# Remodelling a minibinder against a DUF6265 family protein

The target is a DUF6265 family protein from Bacteroidota; the sequence shown may be a single domain of it.

Target: MCICCTSNELSKLYFLEGTWKVEGKEKFEVWERVGSSELTGFAYKLVDGQKNITETLRIKIEGGSIVYQATVPDQNEGVSVSFVLNESDNSCFSFENKKHDFPKKNQYKKVTKTKLEIQVLGDQDKGFSFVQKKE

Starting binder: QAEELIELLEEFAREAKNPDFRKLLEKVIELLRSGELSAEDFLDYFAGASPGSFQRQLAYIIDDFQ

Predicted starting complex, target first:
Amino acid sequence: MCICCTSNELSKLYFLEGTWKVEGKEKFEVWERVGSSELTGFAYKLVDGQKNITETLRIKIEGGSIVYQATVPDQNEGVSVSFVLNESDNSCFSFENKKHDFPKKNQYKKVTKTKLEIQVLGDQDKGFSFVQKKE
Amino acid sequence: QAEELIELLEEFAREAKNPDFRKLLEKVIELLRSGELSAEDFLDYFAGASPGSFQRQLAYIIDDFQ
Repeated sequence: MCICCTSNELSKLYFLEGTWKVEGKEKFEVWERVGSSELTGFAYKLVDGQKNITETLRIKIEGGSIVYQATVPDQNEGVSVSFVLNESDNSCFSFENKKHDFPKKNQYKKVTKTKLEIQVLGDQDKGFSFVQKKE
Repeated sequence: QAEELIELLEEFAREAKNPDFRKLLEKVIELLRSGELSAEDFLDYFAGASPGSFQRQLAYIIDDFQ
């Protein structure tokens, strides 16, 4: 019998909880735990000292998978884009959607407890990267 | 540099299935080629963009240059 089935599958992502600032920018990503099966969050930028929400975010367990959901309020009539965690990749937390034009991967690499490298990738892992630091 | 960024965005445009997304990419590529938009300014729009907002950021760039 598998006792590890009682472990919280999201616990490995709890380091995300808090406020992360994009290095050198007034852009932020916030995460909060909701029970044992969900993280909720949002991305925002500061414009003249005011928060301007750019996306709402969720990480949840759906059908035995960990799923990252991003919603842009005024894009695609508010329809979410979902990315599934690649649990075979131990080098980073890679959230993937092969059917999306761009990105196909959104990767969180934990450099330290307070430093993340984010990669936003398309085909052949080409794309952009940036650093976020925890406040 | 702008040439490498243009090549990347052209590759995304060739791969794009959504014609509206492709058209936004093509317009931004034109701004980069003309020099109206620098590669550094482009990257500033996308640093910290969450995965759902890439198309929206392209639209914002284009609106700023109209």

The target's site combines strands bearing Lys27, Glu55, Tyr68, Phe83, Phe128 and Phe130 with loops bearing Lys25, Asp101, Phe102 and Asp123. The binder is a helical protein of 66 residues, and each step mutates the running best. All structures and binding effects here are model predictions, not experimental findings.

## Phe12→Ile + Ala47→Arg

Binder Phe12, in helix 1, lies against target Phe102 and Phe128, while loop residue Ala47 touches target Lys25 and hydrogen-bonds to Lys27 through backbone. The modelled interaction gets stronger, and both mutations are kept. Ile12 retains Phe102; Arg47 reaches Phe130 and makes a backbone bond with Lys25. Arginine's long stem may cover more aromatic surface, though neither mutation is tested alone.

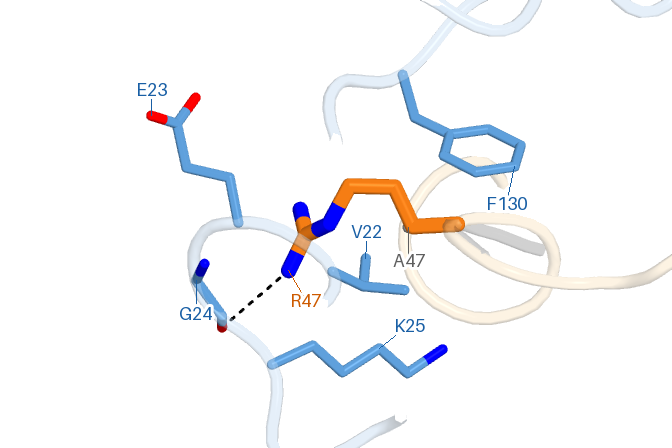
Ala47→Arg near target Lys25 and Phe130, with the old side chain gray, the new one orange and target residues blue. Throughout, dashed lines are the polar contacts of just the one model drawn; some don't hold up in repeat predictions, and the text doesn't count them.

## Glu11→Asp + Glu15→Ile

In helix 1, Glu11 forms a salt bridge with target Lys126, and Glu15 sits near the like-charged Asp123. The modelled interaction holds steady, so the running best stands. Asp11 preserves the bridge and Ile15 rests on Asp123; removing the apparent repulsion brings no evident gain.

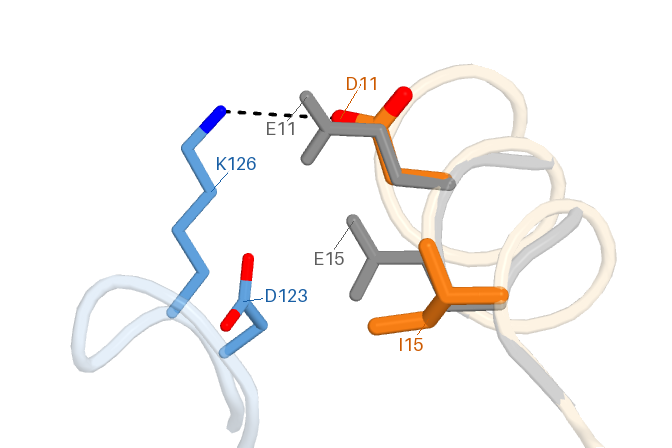
Glu11→Asp and Glu15→Ile beside target Lys126 and Asp123.

## Leu9→Pro + Phe21→Tyr + Asp44→Asn

Leu9 grazes target Phe128, Phe21 in helix 2 covers Asp101 and Phe102, and Asp44 in helix 3 makes a backbone bond with Lys25. The modelled interaction gets much weaker. Asn44 keeps its bond, but Tyr21 loses Phe102, and binder Leu8 and Phe42 leave Phe128. Proline, lacking an amide hydrogen, probably distorts helix 1.

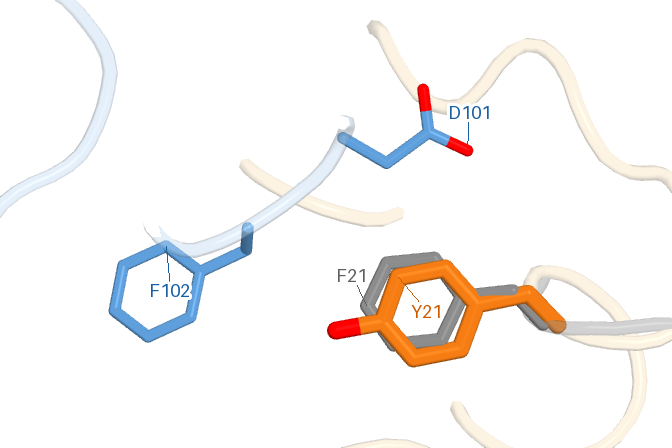
Phe21→Tyr with target Asp101 and Phe102.

## Ala16→Arg + Arg47→Lys + Ala49→Gly + Pro51→Asn

Among these loop residues, Ala16 touches target Asp101, Arg47 meets Lys25 and Phe130, Ala49 skims Lys27 and Phe130, and Pro51 nestles among Tyr68, Phe83, Pro103 and Asn106. The modelled interaction becomes far weaker, with no reliable binding arrangement. Polar asparagine may suit proline's largely aromatic pocket poorly, but there are no contacts to confirm this.

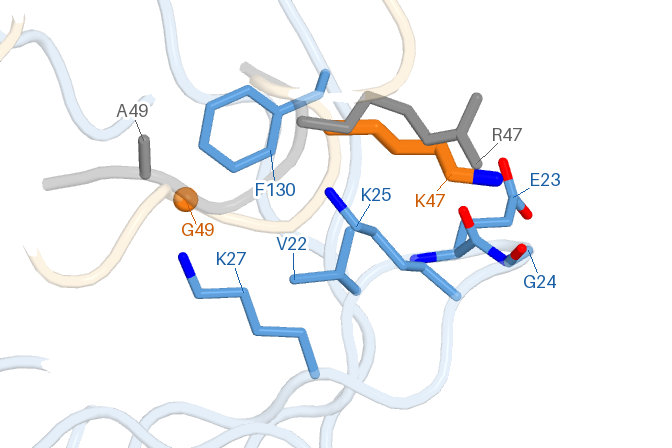
Arg47→Lys and Ala49→Gly overlaid on the earlier pose, near target Lys25, Lys27 and Phe130.

## Leu43→Tyr + Arg47→Lys + Arg56→Gln

Leu43 in helix 3 leans on target Phe128, Arg47 on Phe130, and Arg56 in helix 4 on Val72, also bonding to Thr54's backbone. The modelled interaction is essentially unchanged, and nothing is kept. Tyr43 and Lys47 retain their aromatic partners, while Gln56 makes no lasting contact, suggesting that Arg56 is dispensable.

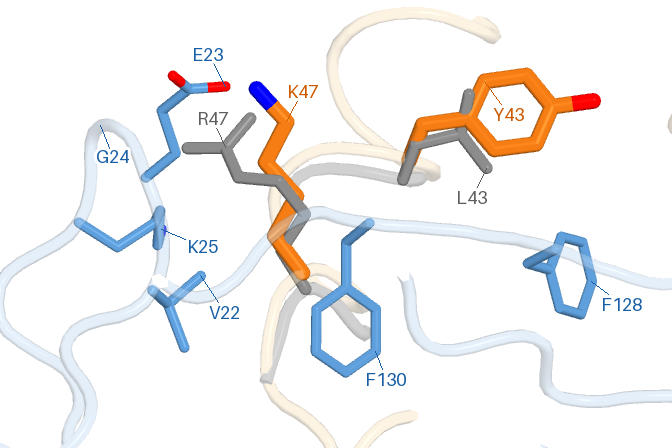
Leu43→Tyr and Arg47→Lys with target Phe128, Phe130 and Lys25.

## Glu15→Arg + Lys17→Thr

Glu15 faces target Asp123, and Lys17 makes a backbone bond with Asp101. Again the modelled interaction stays level, as does the running best. Arg15 gains a salt bridge to Asp123 and Thr17 a further bond to Asp101, but competition from water may cancel their value.

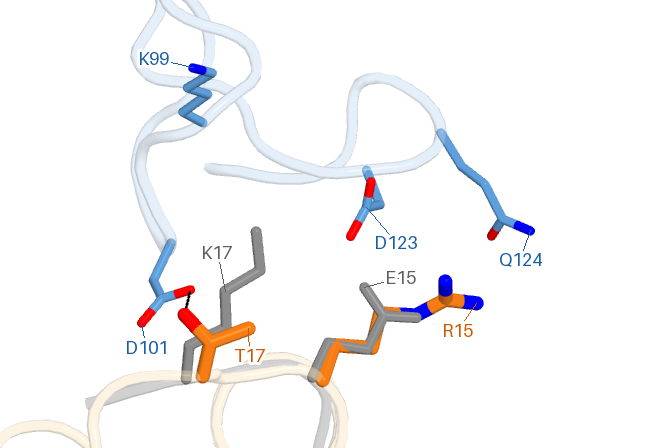
Glu15→Arg and Lys17→Thr beside target Asp123 and Asp101.

## Leu5→Glu + Phe21→Leu + Tyr45→Val + Pro51→Leu

Leu5 contacts target Phe128, Phe21 covers Asp101 and Phe102, Tyr45 brushes Lys25, and Pro51 occupies the Tyr68 pocket. The modelled interaction gets weaker. Leu51 additionally reaches Val120 and Val45 bonds to Lys27 through backbone, but Glu5 abandons Phe128 and Leu21 loses Phe102. Uncovering these rings plausibly outweighs the gains.

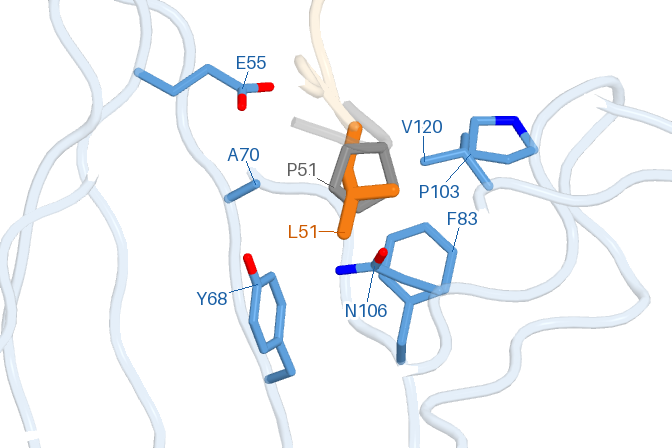
Pro51→Leu among target Tyr68, Phe83, Pro103 and Val120.

## Gly48→Gln + Ala49→Met + Arg56→Leu

Gly48 makes a backbone bond with target Lys27, Ala49 skims Lys27 and Phe130, and Arg56 meets Thr54 and Val72. A much weaker modelled interaction results. Leu56 keeps Val72, but Gln48 and Met49 make only glancing contacts, and the backbone bonds from binder positions 44, 47 and 48 disappear. The added bulk may displace the loop.

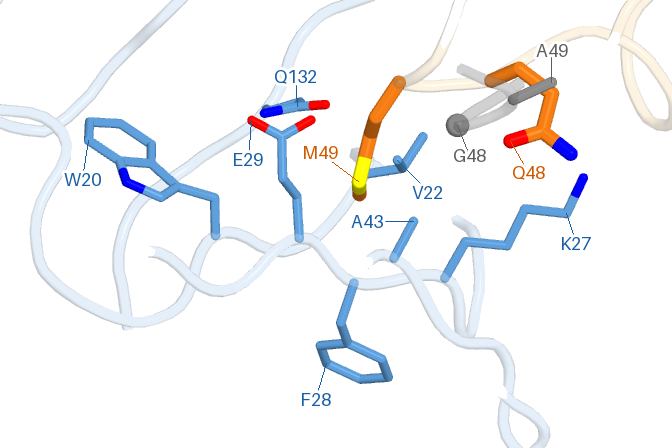
Gly48→Gln and Ala49→Met near target Val22 and Lys27, with the old binder overlaid on the new pose.

## Leu43→Tyr + Tyr45→Gln + Ser50→Gly

Leu43 rests on target Phe128, Tyr45 brushes Lys25, and loop residue Ser50 hydrogen-bonds to Glu55. The modelled interaction strengthens, making this the running best. Tyr43 and Gln45 keep similar contacts. Gly50 largely releases Glu55, but binder Gly52 and Ser53 gain backbone bonds to it, perhaps because glycine lets the loop settle differently.

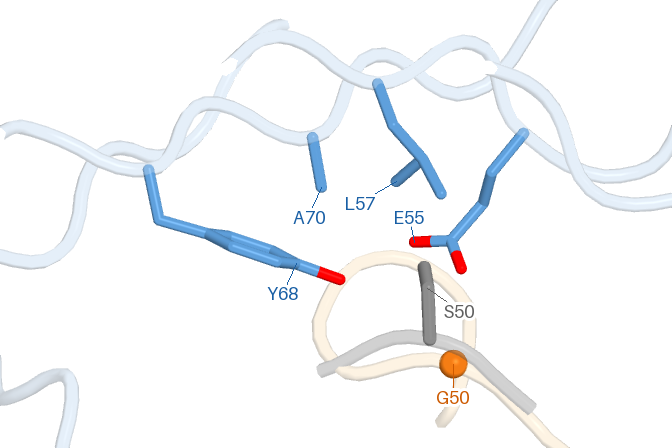
Ser50→Gly near target Glu55 and Tyr68.

## Leu8→Thr + Ile12→Ser

On helix 1, Leu8 spans target Lys126, Gly127 and Phe128, and Ile12 covers Phe102. This time the modelled interaction weakens. Thr8 retains only Lys126, and Ser12 scarcely reaches Phe102. Small polar side chains are probably poor partners for these rings.

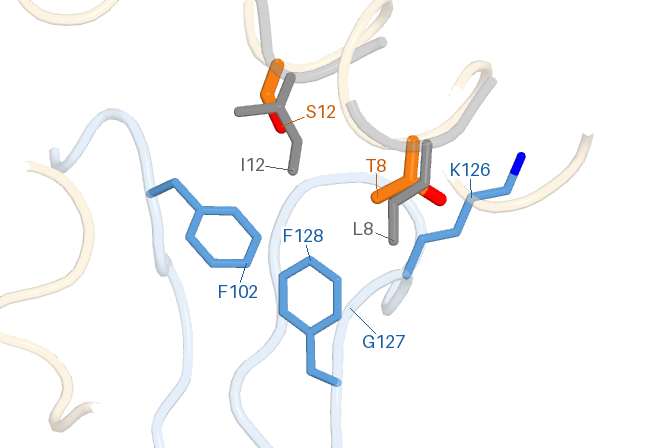
Leu8→Thr and Ile12→Ser opposite target Phe102, Lys126 and Phe128.

## Phe46→Thr + Ala49→Val + Phe54→Tyr + Asp64→Glu

Phe46 touches target Phe128, Ala49 skims Lys27 and Phe130, Phe54 in helix 4 bridges Phe102 and Phe128, and Asp64 has no stable partner. The modelled interaction gets stronger, and all four mutations carry forward. Tyr54 extends to Val120 and binder Arg47 gains Val22, while Val49 stays peripheral and Thr46 and Glu64 make no lasting contact. Broader packing may explain the gain, though no mutation is isolated.

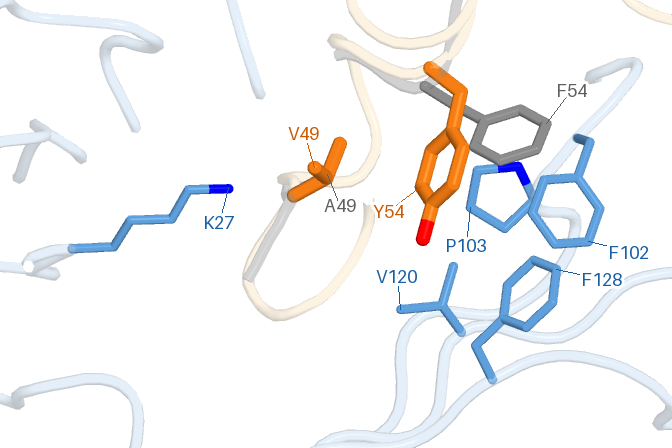
Phe54→Tyr and Ala49→Val with target Phe102, Val120, Phe128 and Lys27.

## Pro51→His + Arg56→Ser

Pro51 fills the target's Tyr68 pocket, and Arg56 bonds to Thr54's backbone. The modelled interaction weakens sharply. His51 hydrogen-bonds to Tyr68, Asn106 and Tyr108 but loses Phe83 and Pro103; Ser56 only grazes Gln75. Since losing Arg56 was tolerated earlier, proline's lost fit is the likelier cause.

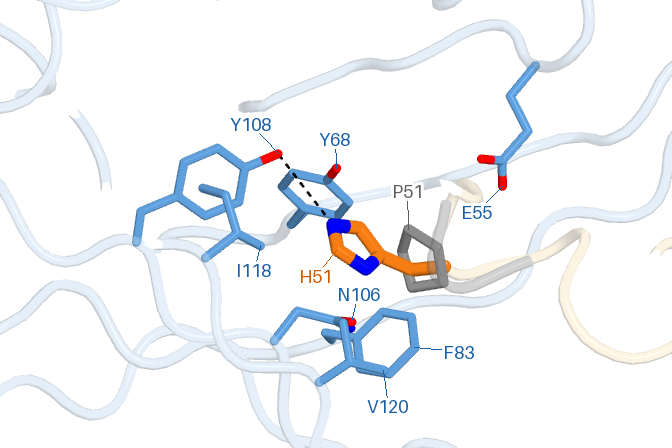
Pro51→His among target Tyr68, Phe83, Asn106 and Tyr108.

## Glu15→Tyr + Lys17→Thr + Gly48→Trp

Glu15 neighbours target Asp123, Lys17 bonds to Asp101, and Gly48 lightly touches Val22, Lys27 and Phe130. The modelled interaction is far weaker. Tyr15 makes little contact, and Thr17 bonds as it did when tolerated. Trp48 spreads across Val22, Lys25, Lys27 and Lys45, but binder Arg47 loses Val22 and Leu5 loses Phe128, suggesting that the large ring shifts the binder.

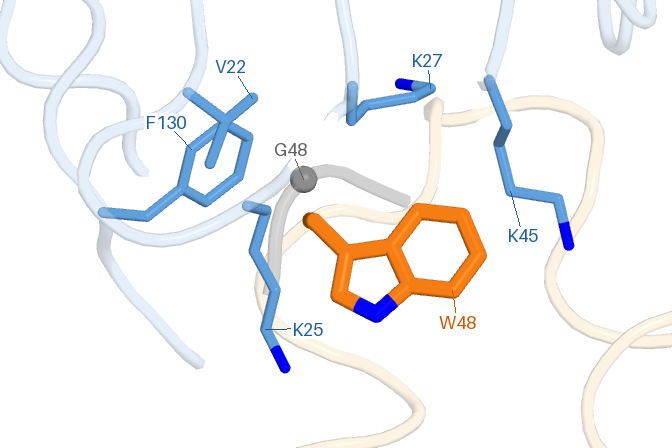
Gly48→Trp against target Val22, Lys25, Lys27 and Lys45.

## Ala16→Arg + Asp44→Trp + Pro51→Tyr

Ala16 touches target Asp101, Asp44 forms a salt bridge with Lys25, and Pro51 sits in its pocket. The modelled interaction gets substantially weaker. Although Arg16 forms salt bridges with Asp101 and Asp123, Trp44 forfeits the charge pair and Tyr51 loses Pro103. Three larger side chains may prevent close seating.

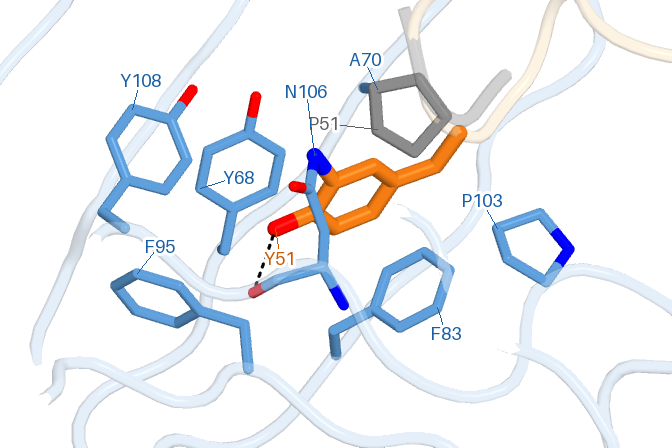
Pro51→Tyr among target Tyr68, Phe83, Pro103 and Asn106.

## Ile12→Val + Tyr43→Leu + Ser53→Thr + Tyr60→Glu

Ile12 covers target Phe102, Tyr43 covers Phe128, loop residue Ser53 hydrogen-bonds to Glu55, and Tyr60 in helix 4 brushes Lys45. The modelled interaction ends up weaker. Val12 and Leu43 keep their partners and Glu60 pairs with Lys45, but Thr53 merely rests against Glu55 and Val72. Its extra methyl may spoil the hydrogen-bond geometry.

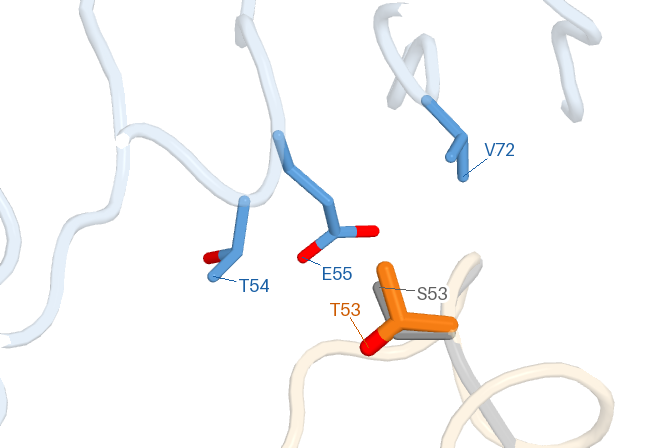
Ser53→Thr beside target Glu55 and Val72.

## Glu15→Gln + Ala16→Val + Phe21→Ile + Ser53→Thr

Glu15 faces target Asp123, Ala16 touches Asp101, Phe21 covers Asp101 and Phe102, and Ser53 bonds to Glu55. The modelled interaction weakens greatly. Gln15 bonds to Asp123's backbone and Val16 keeps Asp101, but Ile21 loses Phe102 and Thr53 again drops the Glu55 bonds. Loosening two separate anchors probably compounds the cost.

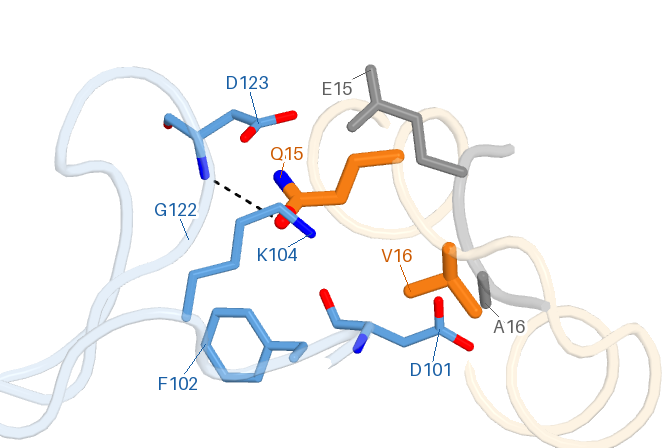
Glu15→Gln and Ala16→Val near target Asp101, Phe102 and Asp123.

## Leu9→Phe + Ala16→Arg + Phe21→Asn + Phe42→Arg

Leu9 grazes target Phe128, Ala16 touches Asp101, Phe21 covers Asp101 and Phe102, and Phe42 in helix 3 lies against Phe128. The modelled interaction gets much weaker, leaving no dependable pose to inspect. Replacing two aromatic residues with polar ones could disrupt both the interface and the binder's core.

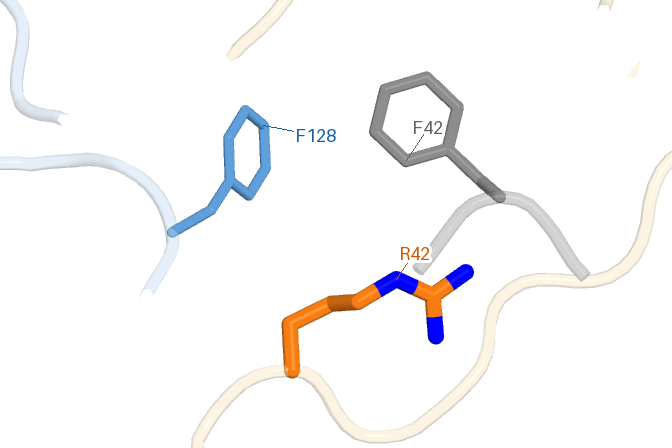
Phe42→Arg overlaid on the earlier pose, beside target Phe128.

## What the target wants

The best design carries Phe12→Ile, Leu43→Tyr, Tyr45→Gln, Phe46→Thr, Ala47→Arg, Ala49→Val, Ser50→Gly, Phe54→Tyr and Asp64→Glu. Its modelled interaction is far stronger than the starting binder's, and its interface is confidently predicted.

Final binder: QAEELIELLEEIAREAKNPDFRKLLEKVIELLRSGELSAEDFYDQTRGVGPGSYQRQLAYIIDEFQ

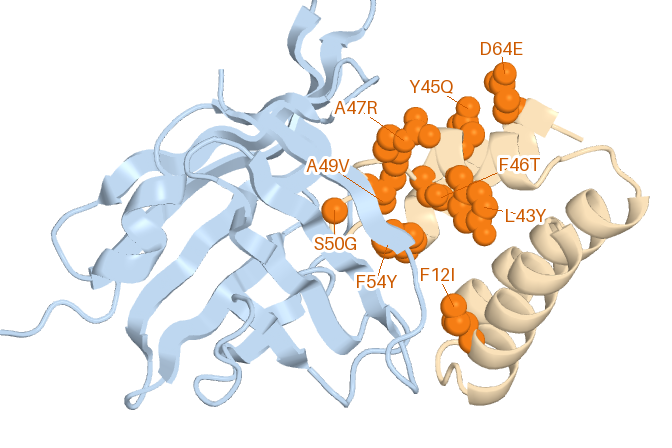
The final complex, with the target pale blue, the binder pale orange and side chains that differ from the start as orange spheres.

Mutations always came in groups, so individual preferences are inferences. The predictions favor nonpolar or aromatic cover for target Phe102 and Phe128, supplied by binder Leu5, Leu8, Ile12, Phe21, Phe42, Tyr43 and Tyr54. They also favor compact Pro51 in the target's Tyr68 and Phe83 pocket, and a long side chain, arginine or lysine, at binder position 47 against target Phe130.

Around this packing, they favor small binder residues: Ala16 beside target Asp101, Gly48 beside Lys27, and Gly50 and Ser53 near Glu55. Binder Asp44 complements target Lys25, while positions 11, 15, 17 and 56 appear more forgiving.

The predictions argue against proline within helix 1, bulk at binder positions 16 and 48, threonine at 53, and replacing Phe21 or Pro51. Extra salt bridges and hydrogen bonds repeatedly bring no predicted gain, particularly when existing packing is lost.